Side-chain swaps in a minibinder against a response regulator receiver domain

The target is a Flavobacteriaceae protein containing a response regulator receiver domain, and the sequence here may be just one domain of it.

Target sequence: MRNAICVIDDDEIYQKIIKKLISRANVFEEAYFYASGKEAIDDFLDLKTNLPSIILLDINMPIMDGWQFLDRLEKLYPLLYENTKVFIVTSSIAYSDKEKMMEFPGVSGFLSKPLNIEKLKEIGSRQ

Starting minibinder, 64 residues: DKFARLMRLVRKMRKGSVSEDEFRKIFIKITGADDEDFDFLLDLVKNYPENDSKIEWFIRVLLE

Predicted complex (target, then binder):
């Protein structure tokens, strides 16, 4: 199984810092970074490659939020969760977010920003 | 500890108590960071003064 992580977040500063953190964790073979869900889906469809093993998905994105992205991704890839773990990443987990996630029972869970090396090693490990 | 020292230095830089050259020298000495990482931190400090949480996060990443 290919150990690849994908980060979808419109925050340029977050993306630069998470790139550094992922490199330091050194547990992923490949990493992909997208500023929007649309860019991610376009690449997934265009490259015709296997989906990454881990998706870190920000909810609060303009135009297409994380829930809208996830709804579209599930329709495009009905077997999404067999080989991909999706984590919702947010600064604060609201009650409405927990309620919304019940609509997506395949999602692996929430992660609170900021992430650290230990959390990245944890999600990158199957043990 | 190194984190607390660096955060005090960031605050001094914002107040004008430390020059950019002095800030770079001390920061690189403490963290071992390269010039690219320092330039990114400096950009955060100068252009996003309300983003202390991201500055803290980046400093912790560099110290890990």
């Amino acid at each position: 199984m290919r150990n690849a992580i994908c980060v979808i977040d419109d925050d340029e500063i977050y993306q630069k810092i998470i790139k550094k953190l992922i490199s330091r964790a050194n547990v992923f073979e490949e990493a992909y970074f997208y500023a929007s869900g649309k860019e991610a889906i376009d690449d997934f469809l265009d490259l015709k490659t296997n989906l990454p093993s881990i998706i870190l998905l920000d909810i609060n994105m303009p135009i297409m939020d994380g829930w809208q992205f996830l709804d579209r991704l599930e329709k495009l890839y009905p077997l999404l969760y067999e080989n991909t773990k999706v984590f919702i990443v947010t600064s604060s987990i609201a009650y409405s977010d927990k309620e919304k996630m019940m609509e997506f029972p395949g999602v692996s869970g929430f992660l609170s920003k900021p992430l650290n090396i230990e959390k990245l090693k944890e999600i990158g490990s199957r043990q | 500890d190194k984190f607390a020292r660096l955060m005090r230095l960031v605050r001094k830089m914002r107040k004008g108590s430390v020059s950019e050259d002095e800030f770079r020298k001390i920061f690189i000495k403490i963290t071992g960071a390269d010039d690219e990482d320092f330039d990114f931190l400096l950009d955060l400090v100068k252009n996003y003064p309300e983003n202390d949480s991201k500055i803290e996060w980046f400093i912790r990443v560099l110290l890990e």

The target's site combines the helical residues Ile13, Tyr14, Lys16, Ile17, Ile18, Lys20, Leu21, Arg24 and Ile117 with the loop residues Asp11, Pro114, Leu115 and Asn116. The binder meets it mainly with helices 3 and 4.

All structures and changes in binding described here are predictions, not measurements. Each design is built on and compared with the best one so far, called the template.

1. The swap p.Val61Lys changes a valine in binder helix 4 that rests against target Leu21. It is expected to reduce affinity sharply, and the starting design remains the template. No reliable bound arrangement emerges, probably because a long, charged side chain suits this nonpolar contact poorly.

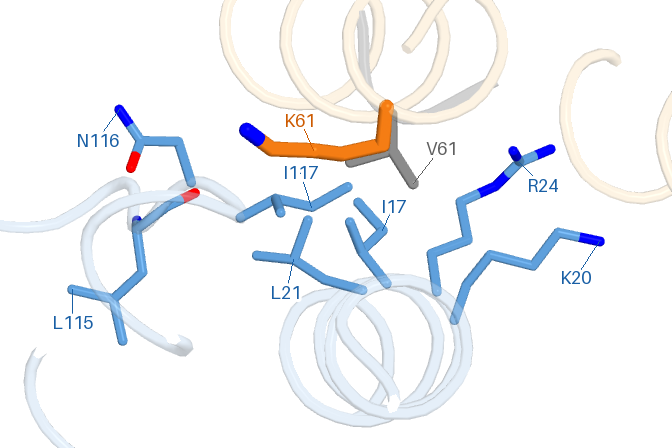
The p.Val61Lys variant laid onto the earlier design's pose, with the old side chain gray, the new one orange, and target residues including Lys20, Leu21 and Arg24 blue. Dashes in these pictures mark polar contacts in a single prediction; the text follows the consensus of the predictions, so the two can differ.

2. This design pairs p.Leu44Ala in helix 3 with p.Lys54Ala in helix 4. Both original residues touch target Ile13, and the lysine also forms a salt bridge with target Asp11. The calculation disfavors the pair. The binder cannot be placed with confidence. Alanine is presumably too short to cover Ile13 and has no charge to offer Asp11, but the two swaps' effects cannot be separated.

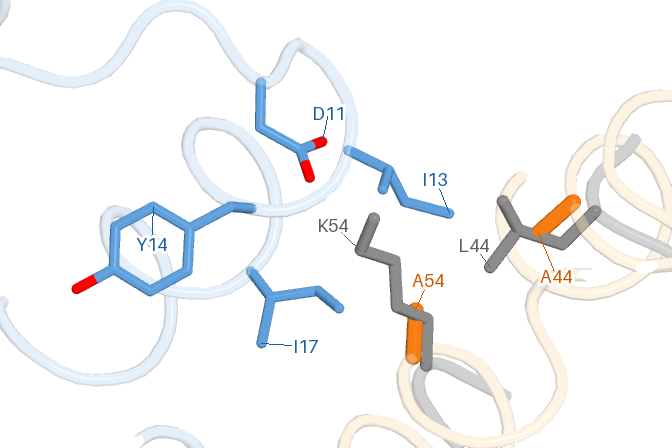
The swaps p.Lys54Ala and p.Leu44Ala beside target Asp11, Ile13, Tyr14 and Ile17.

3. Here p.Trp57Gln comes with p.Glu64Gln. Binder Trp57, in helix 4, lies against target Tyr14, Ile17, Ile18 and Pro114 and hydrogen-bonds to the backbone of Leu115, while the binder's terminal Glu64 touches target Ile117. Together the swaps are expected to reduce affinity. The binding geometry becomes uncertain. Loss of the indole is a plausible cause, since glutamine can donate a hydrogen bond but has no broad nonpolar face, though neither swap is isolated.

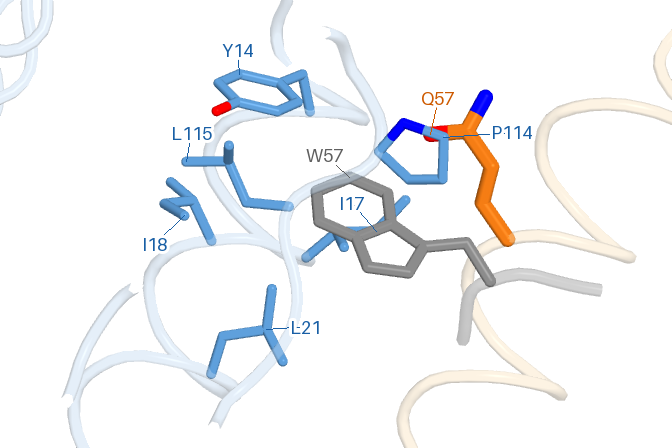
The swap p.Trp57Gln among target Tyr14, Ile17, Ile18, Pro114 and Leu115.

4. In helix 3, p.Phe40Ile replaces a ring that lies on target Lys16 and Ile17. This design is disfavored by the calculation. The isoleucine makes no lasting contact with the target, although binder Asp43 gains a salt bridge to target Lys16. A shorter, branched side chain apparently cannot reach the surface the ring covers.

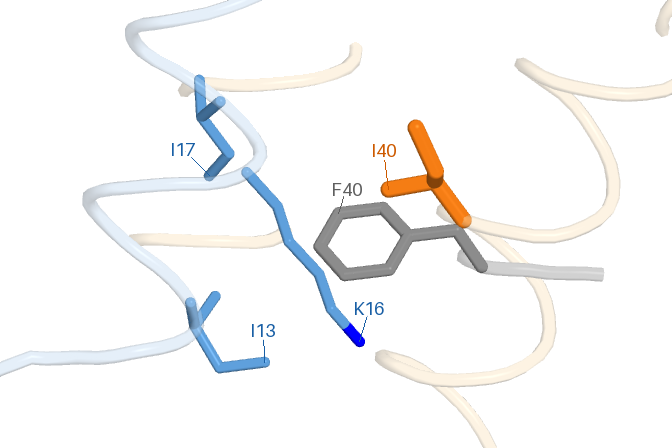
The swap p.Phe40Ile with target Ile13, Lys16 and Ile17.

5. On its own, p.Trp57Leu replaces the indole that sits among target Tyr14, Ile17, Ile18 and Pro114 and bonds to the Leu115 backbone. A large reduction in affinity is expected. The model finds no dependable way to seat the binder. Hydrophobicity alone seems insufficient here, as leucine has neither tryptophan's wide, flat shape nor its hydrogen-bond donor.

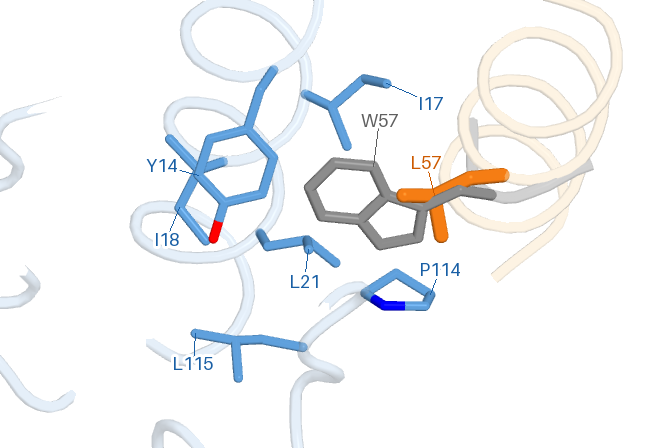
The swap p.Trp57Leu among target Tyr14, Ile17, Ile18, Pro114 and Leu115.

6. The swaps p.Lys54Tyr and p.Glu64Gln change the lysine that pairs with target Asp11 and touches Ile13, and the glutamate beside target Ile117. The calculation favors this design, and it becomes the template. Binder Tyr54 hydrogen-bonds to Asp11 and covers both Ile13 and Ile17 of the target. Binder Gln64 keeps the Ile117 contact and adds a hydrogen bond from its backbone to target Arg24. The ring may help by burying more nonpolar surface, but either swap could contribute.

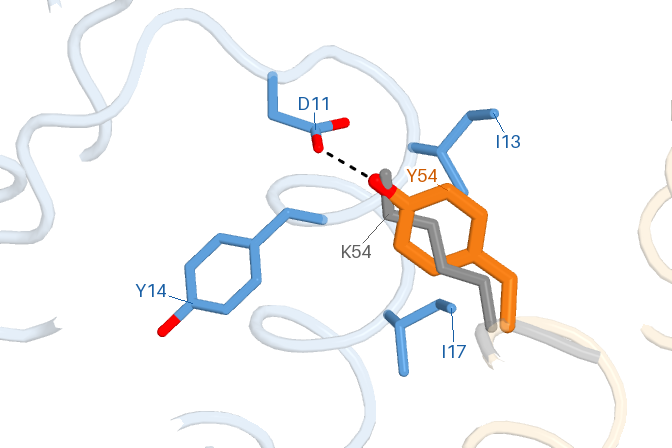
The swap p.Lys54Tyr with target Asp11, Ile13, Tyr14 and Ile17.

7. With p.Tyr54Phe, the ring on target Ile13 and Ile17 sheds the hydroxyl that bonds to Asp11. Predicted affinity is essentially unchanged, and the template keeps tyrosine. The phenylalanine lies against target Asp11, Ile13, Tyr14 and Ile17. This suggests that the hydrogen bond is dispensable, or that additional packing makes up for it.

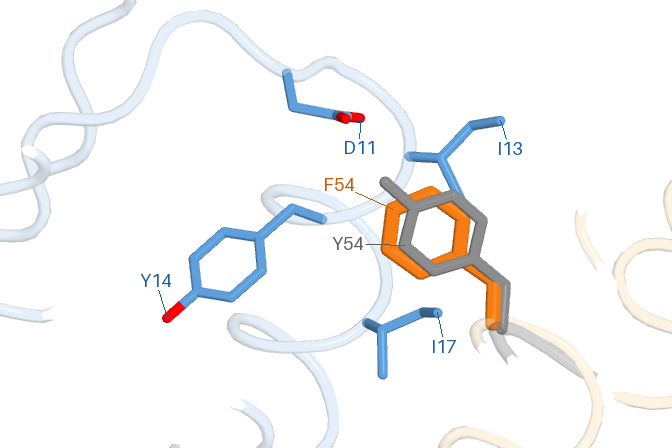
The swap p.Tyr54Phe with target Asp11, Ile13, Tyr14 and Ile17.

8. Two aromatic residues change in p.Phe40Leu and p.Trp57Met. The first touches target Lys16 and Ile17, and the second occupies the patch around target Tyr14, Ile18 and Pro114. The combination is strongly disfavored by the calculation. No trustworthy complex is obtained. The blame cannot be divided, but the result agrees with the single swaps, in which aliphatic side chains do not substitute for either ring.

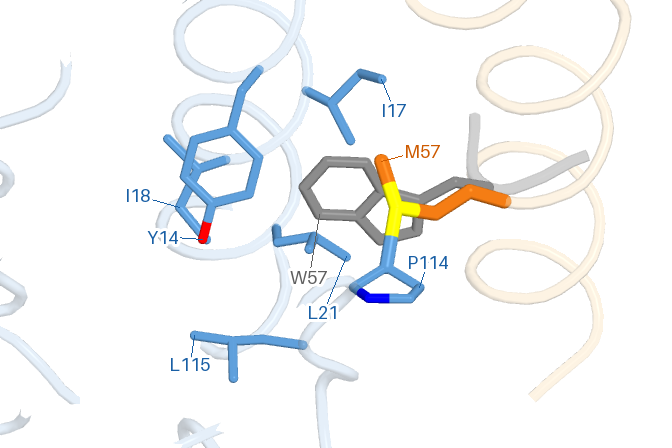
The swap p.Trp57Met among target Tyr14, Ile17, Ile18, Pro114 and Leu115.

9. This design combines p.Trp57Ser, at the indole between target Tyr14, Ile17, Ile18 and Pro114, with p.Leu62Tyr, at a helix 4 leucine that only grazes target Lys20 and Arg24. It is expected to reduce affinity greatly. The binder's placement is unresolved. Serine probably leaves the tryptophan's space unfilled, and the tyrosine's own effect is unknown.

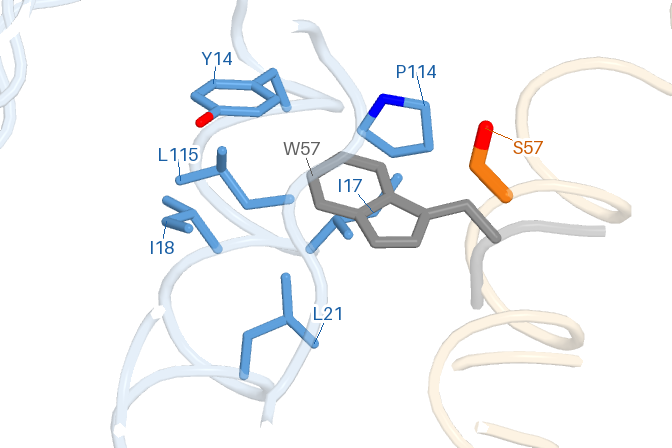
The swap p.Trp57Ser among target Tyr14, Ile17, Ile18, Pro114 and Leu115.

10. The swaps p.Met13Ala in binder helix 1 and p.Asp43Trp in helix 3 alter residues with no consistent target contact. They are expected to enhance affinity, and both enter the template. Binder Trp43 now lies on target Ile13, while binder Leu44 loses that contact and binder Ala13 stays out of the interface. The indole may cover the isoleucine more fully, although a contribution from the alanine cannot be excluded.

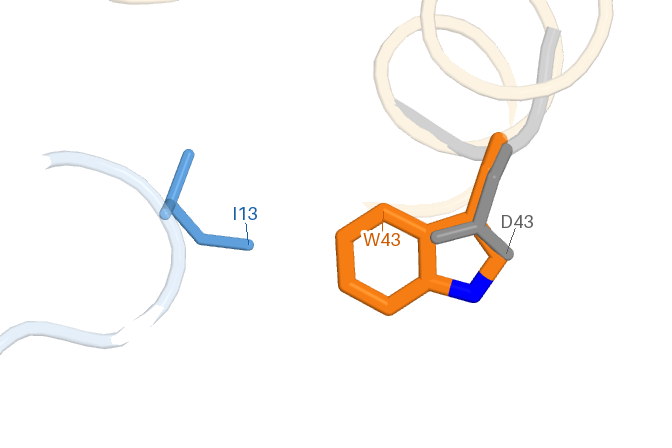
The swap p.Asp43Trp beside target Ile13.

11. Neighbors in helix 4 change in p.Val61Gln and p.Leu62Asp. In the template, the valine touches target Lys20 and Leu21 and its backbone bonds to Arg24, while the leucine just brushes Lys20 and Arg24. The calculation heavily disfavors this design. Binder Gln61 contacts target Leu21 and Asn116 and bonds to the Ile117 backbone. Salt bridges form from binder Asp62 and Asp37 to target Arg24, and from binder Glu36 to target Lys20. Binder Phe40 also reaches Lys20, but binder Phe58 leaves target Ile17. The added polar contacts, which cost desolvation, apparently do not repay the disturbed nonpolar packing.

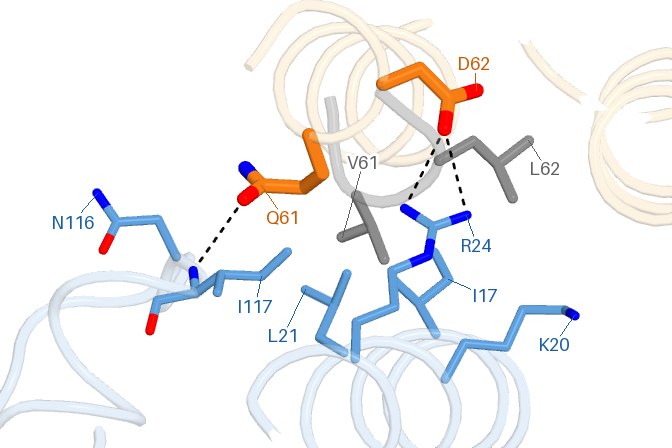
The swaps p.Val61Gln and p.Leu62Asp with target Lys20, Leu21, Arg24, Asn116 and Ile117.

12. The swap p.Tyr54Ser replaces the tyrosine that bonds to target Asp11 and rests against it, Ile13 and Ile17. Reduced affinity is expected. Serine scarcely reaches the two isoleucines, and binder Leu44 regains its contact with target Ile13. Since phenylalanine is tolerated here, the ring seems to matter more than a hydroxyl.

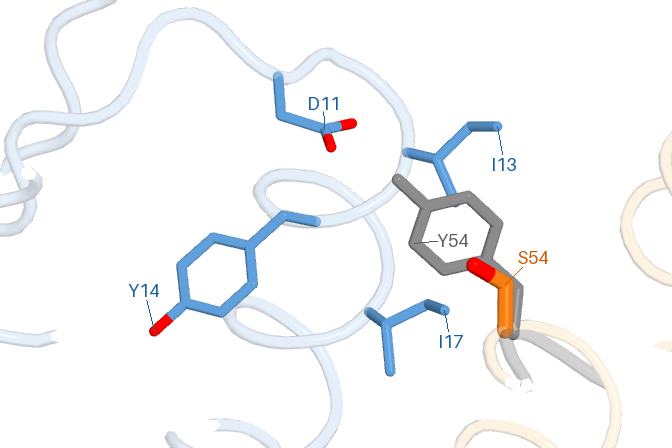
The swap p.Tyr54Ser with target Asp11, Ile13, Tyr14 and Ile17.

13. Here p.Phe40Trp enlarges the ring on target Lys16 and Ile17, and p.Leu62Gln changes the leucine that skims target Lys20 and Arg24. The pair is disfavored by a wide margin in the calculation. Binder Trp40 keeps Lys16 but loses Ile17, binder Gln62 hardly meets Arg24, and binder Tyr54 gains target Tyr14. The larger ring may fit poorly, though the glutamine could share responsibility.

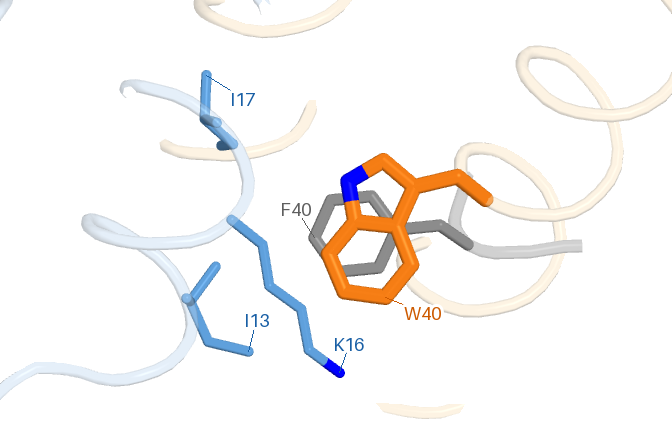
The swap p.Phe40Trp with target Ile13, Lys16 and Ile17.

14. In helix 4, p.Asp52Lys reverses the charge of a residue with no persistent target contact. It is favored by the calculation and joins the template. The lysine does not engage the target either, although binder Leu44 again touches target Ile13. The contacts offer no direct explanation; an effect on the binder's own charge balance is possible.

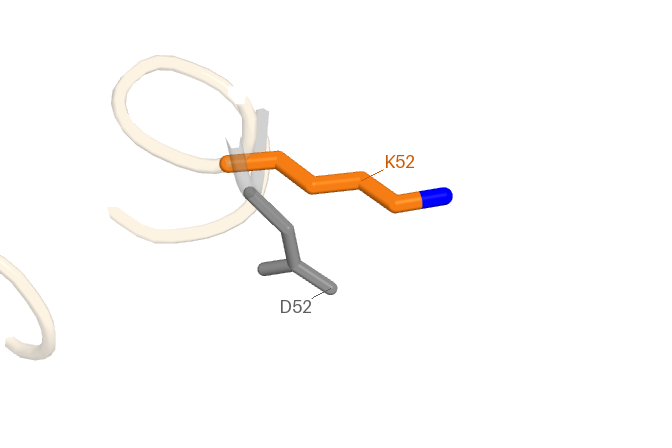
The swap p.Asp52Lys, with no target residue close enough to be drawn.

15. The swap p.Asn51Tyr changes a helix 4 residue in faint contact with target Ile13. It is expected to reduce affinity, so the template keeps asparagine. The tyrosine does settle against Ile13, which leaves the loss unexplained by the contacts.

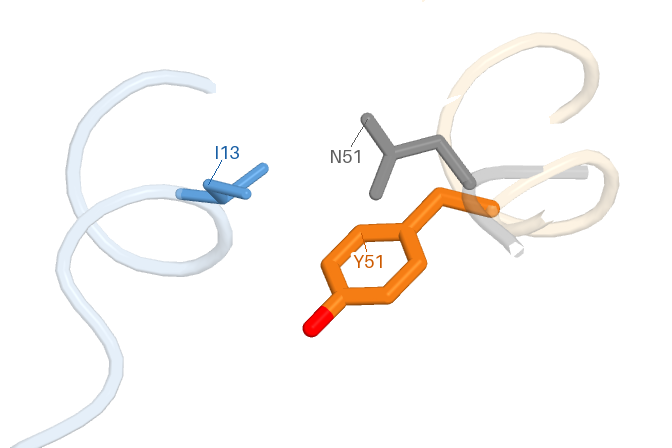
The swap p.Asn51Tyr beside target Ile13.

16. This design joins p.Arg5Glu, at a helix 1 position outside the interface, to p.Asn51Tyr, at the asparagine that grazes target Ile13. The calculation shows no clear preference, and neither swap is kept. Binder Tyr51 again lies on Ile13, and binder Glu5 makes no regular target contact. Compared with the tyrosine alone, the glutamate seems to offset a penalty, for reasons the contacts do not reveal.

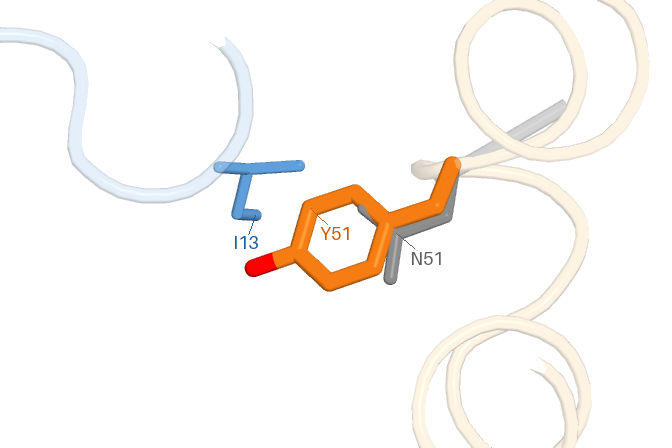
The swap p.Asn51Tyr in the paired design, beside target Ile13.

The best overall is design 14, which carries p.Met13Ala, p.Asp43Trp, p.Asp52Lys, p.Lys54Tyr and p.Glu64Gln. The calculation strongly favors it over the start, and its interface is predicted with confidence.

Final sequence: DKFARLMRLVRKARKGSVSEDEFRKIFIKITGADDEDFDFLLWLVKNYPENKSYIEWFIRVLLQ

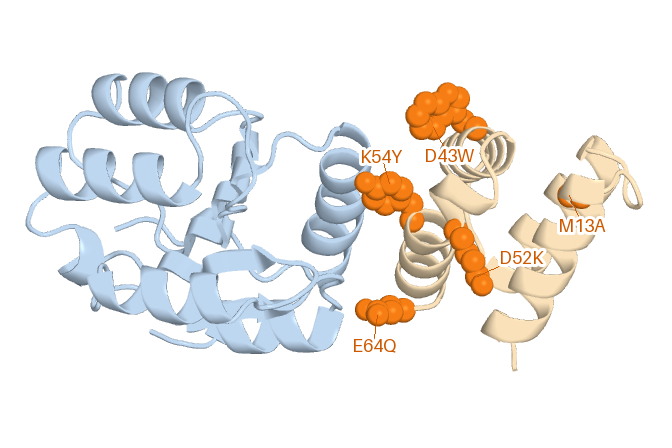
The whole final complex, with the target pale blue, the binder pale orange, and side chains that differ from the start as orange spheres.

The predictions favor a binder that covers the target's nonpolar stretch from Ile13 to Leu21 with well-fitted, largely aromatic side chains. On binder helix 4, that means tryptophan at 57, reaching the target's Leu115 backbone, tyrosine or phenylalanine at 54, and a compact nonpolar valine at 61, with Phe58 also resting on target Ile17. On binder helix 3, they favor phenylalanine at 40, while Trp43 and Leu44 share target Ile13. Polar contacts complete the modelled interface: binder Asp37 pairs with target Lys20, the backbone of binder Leu62 bonds to target Arg24, and binder Gln64 bonds to the backbone of target Ile117.

The predictions argue against removing the rings at binder positions 40, 54 or 57, or putting a long polar side chain at 61. Extra salt bridges do not appear to compensate for lost packing, and aromatic bulk is not favored everywhere, as tyrosine at 51 and possibly tryptophan at 40 show.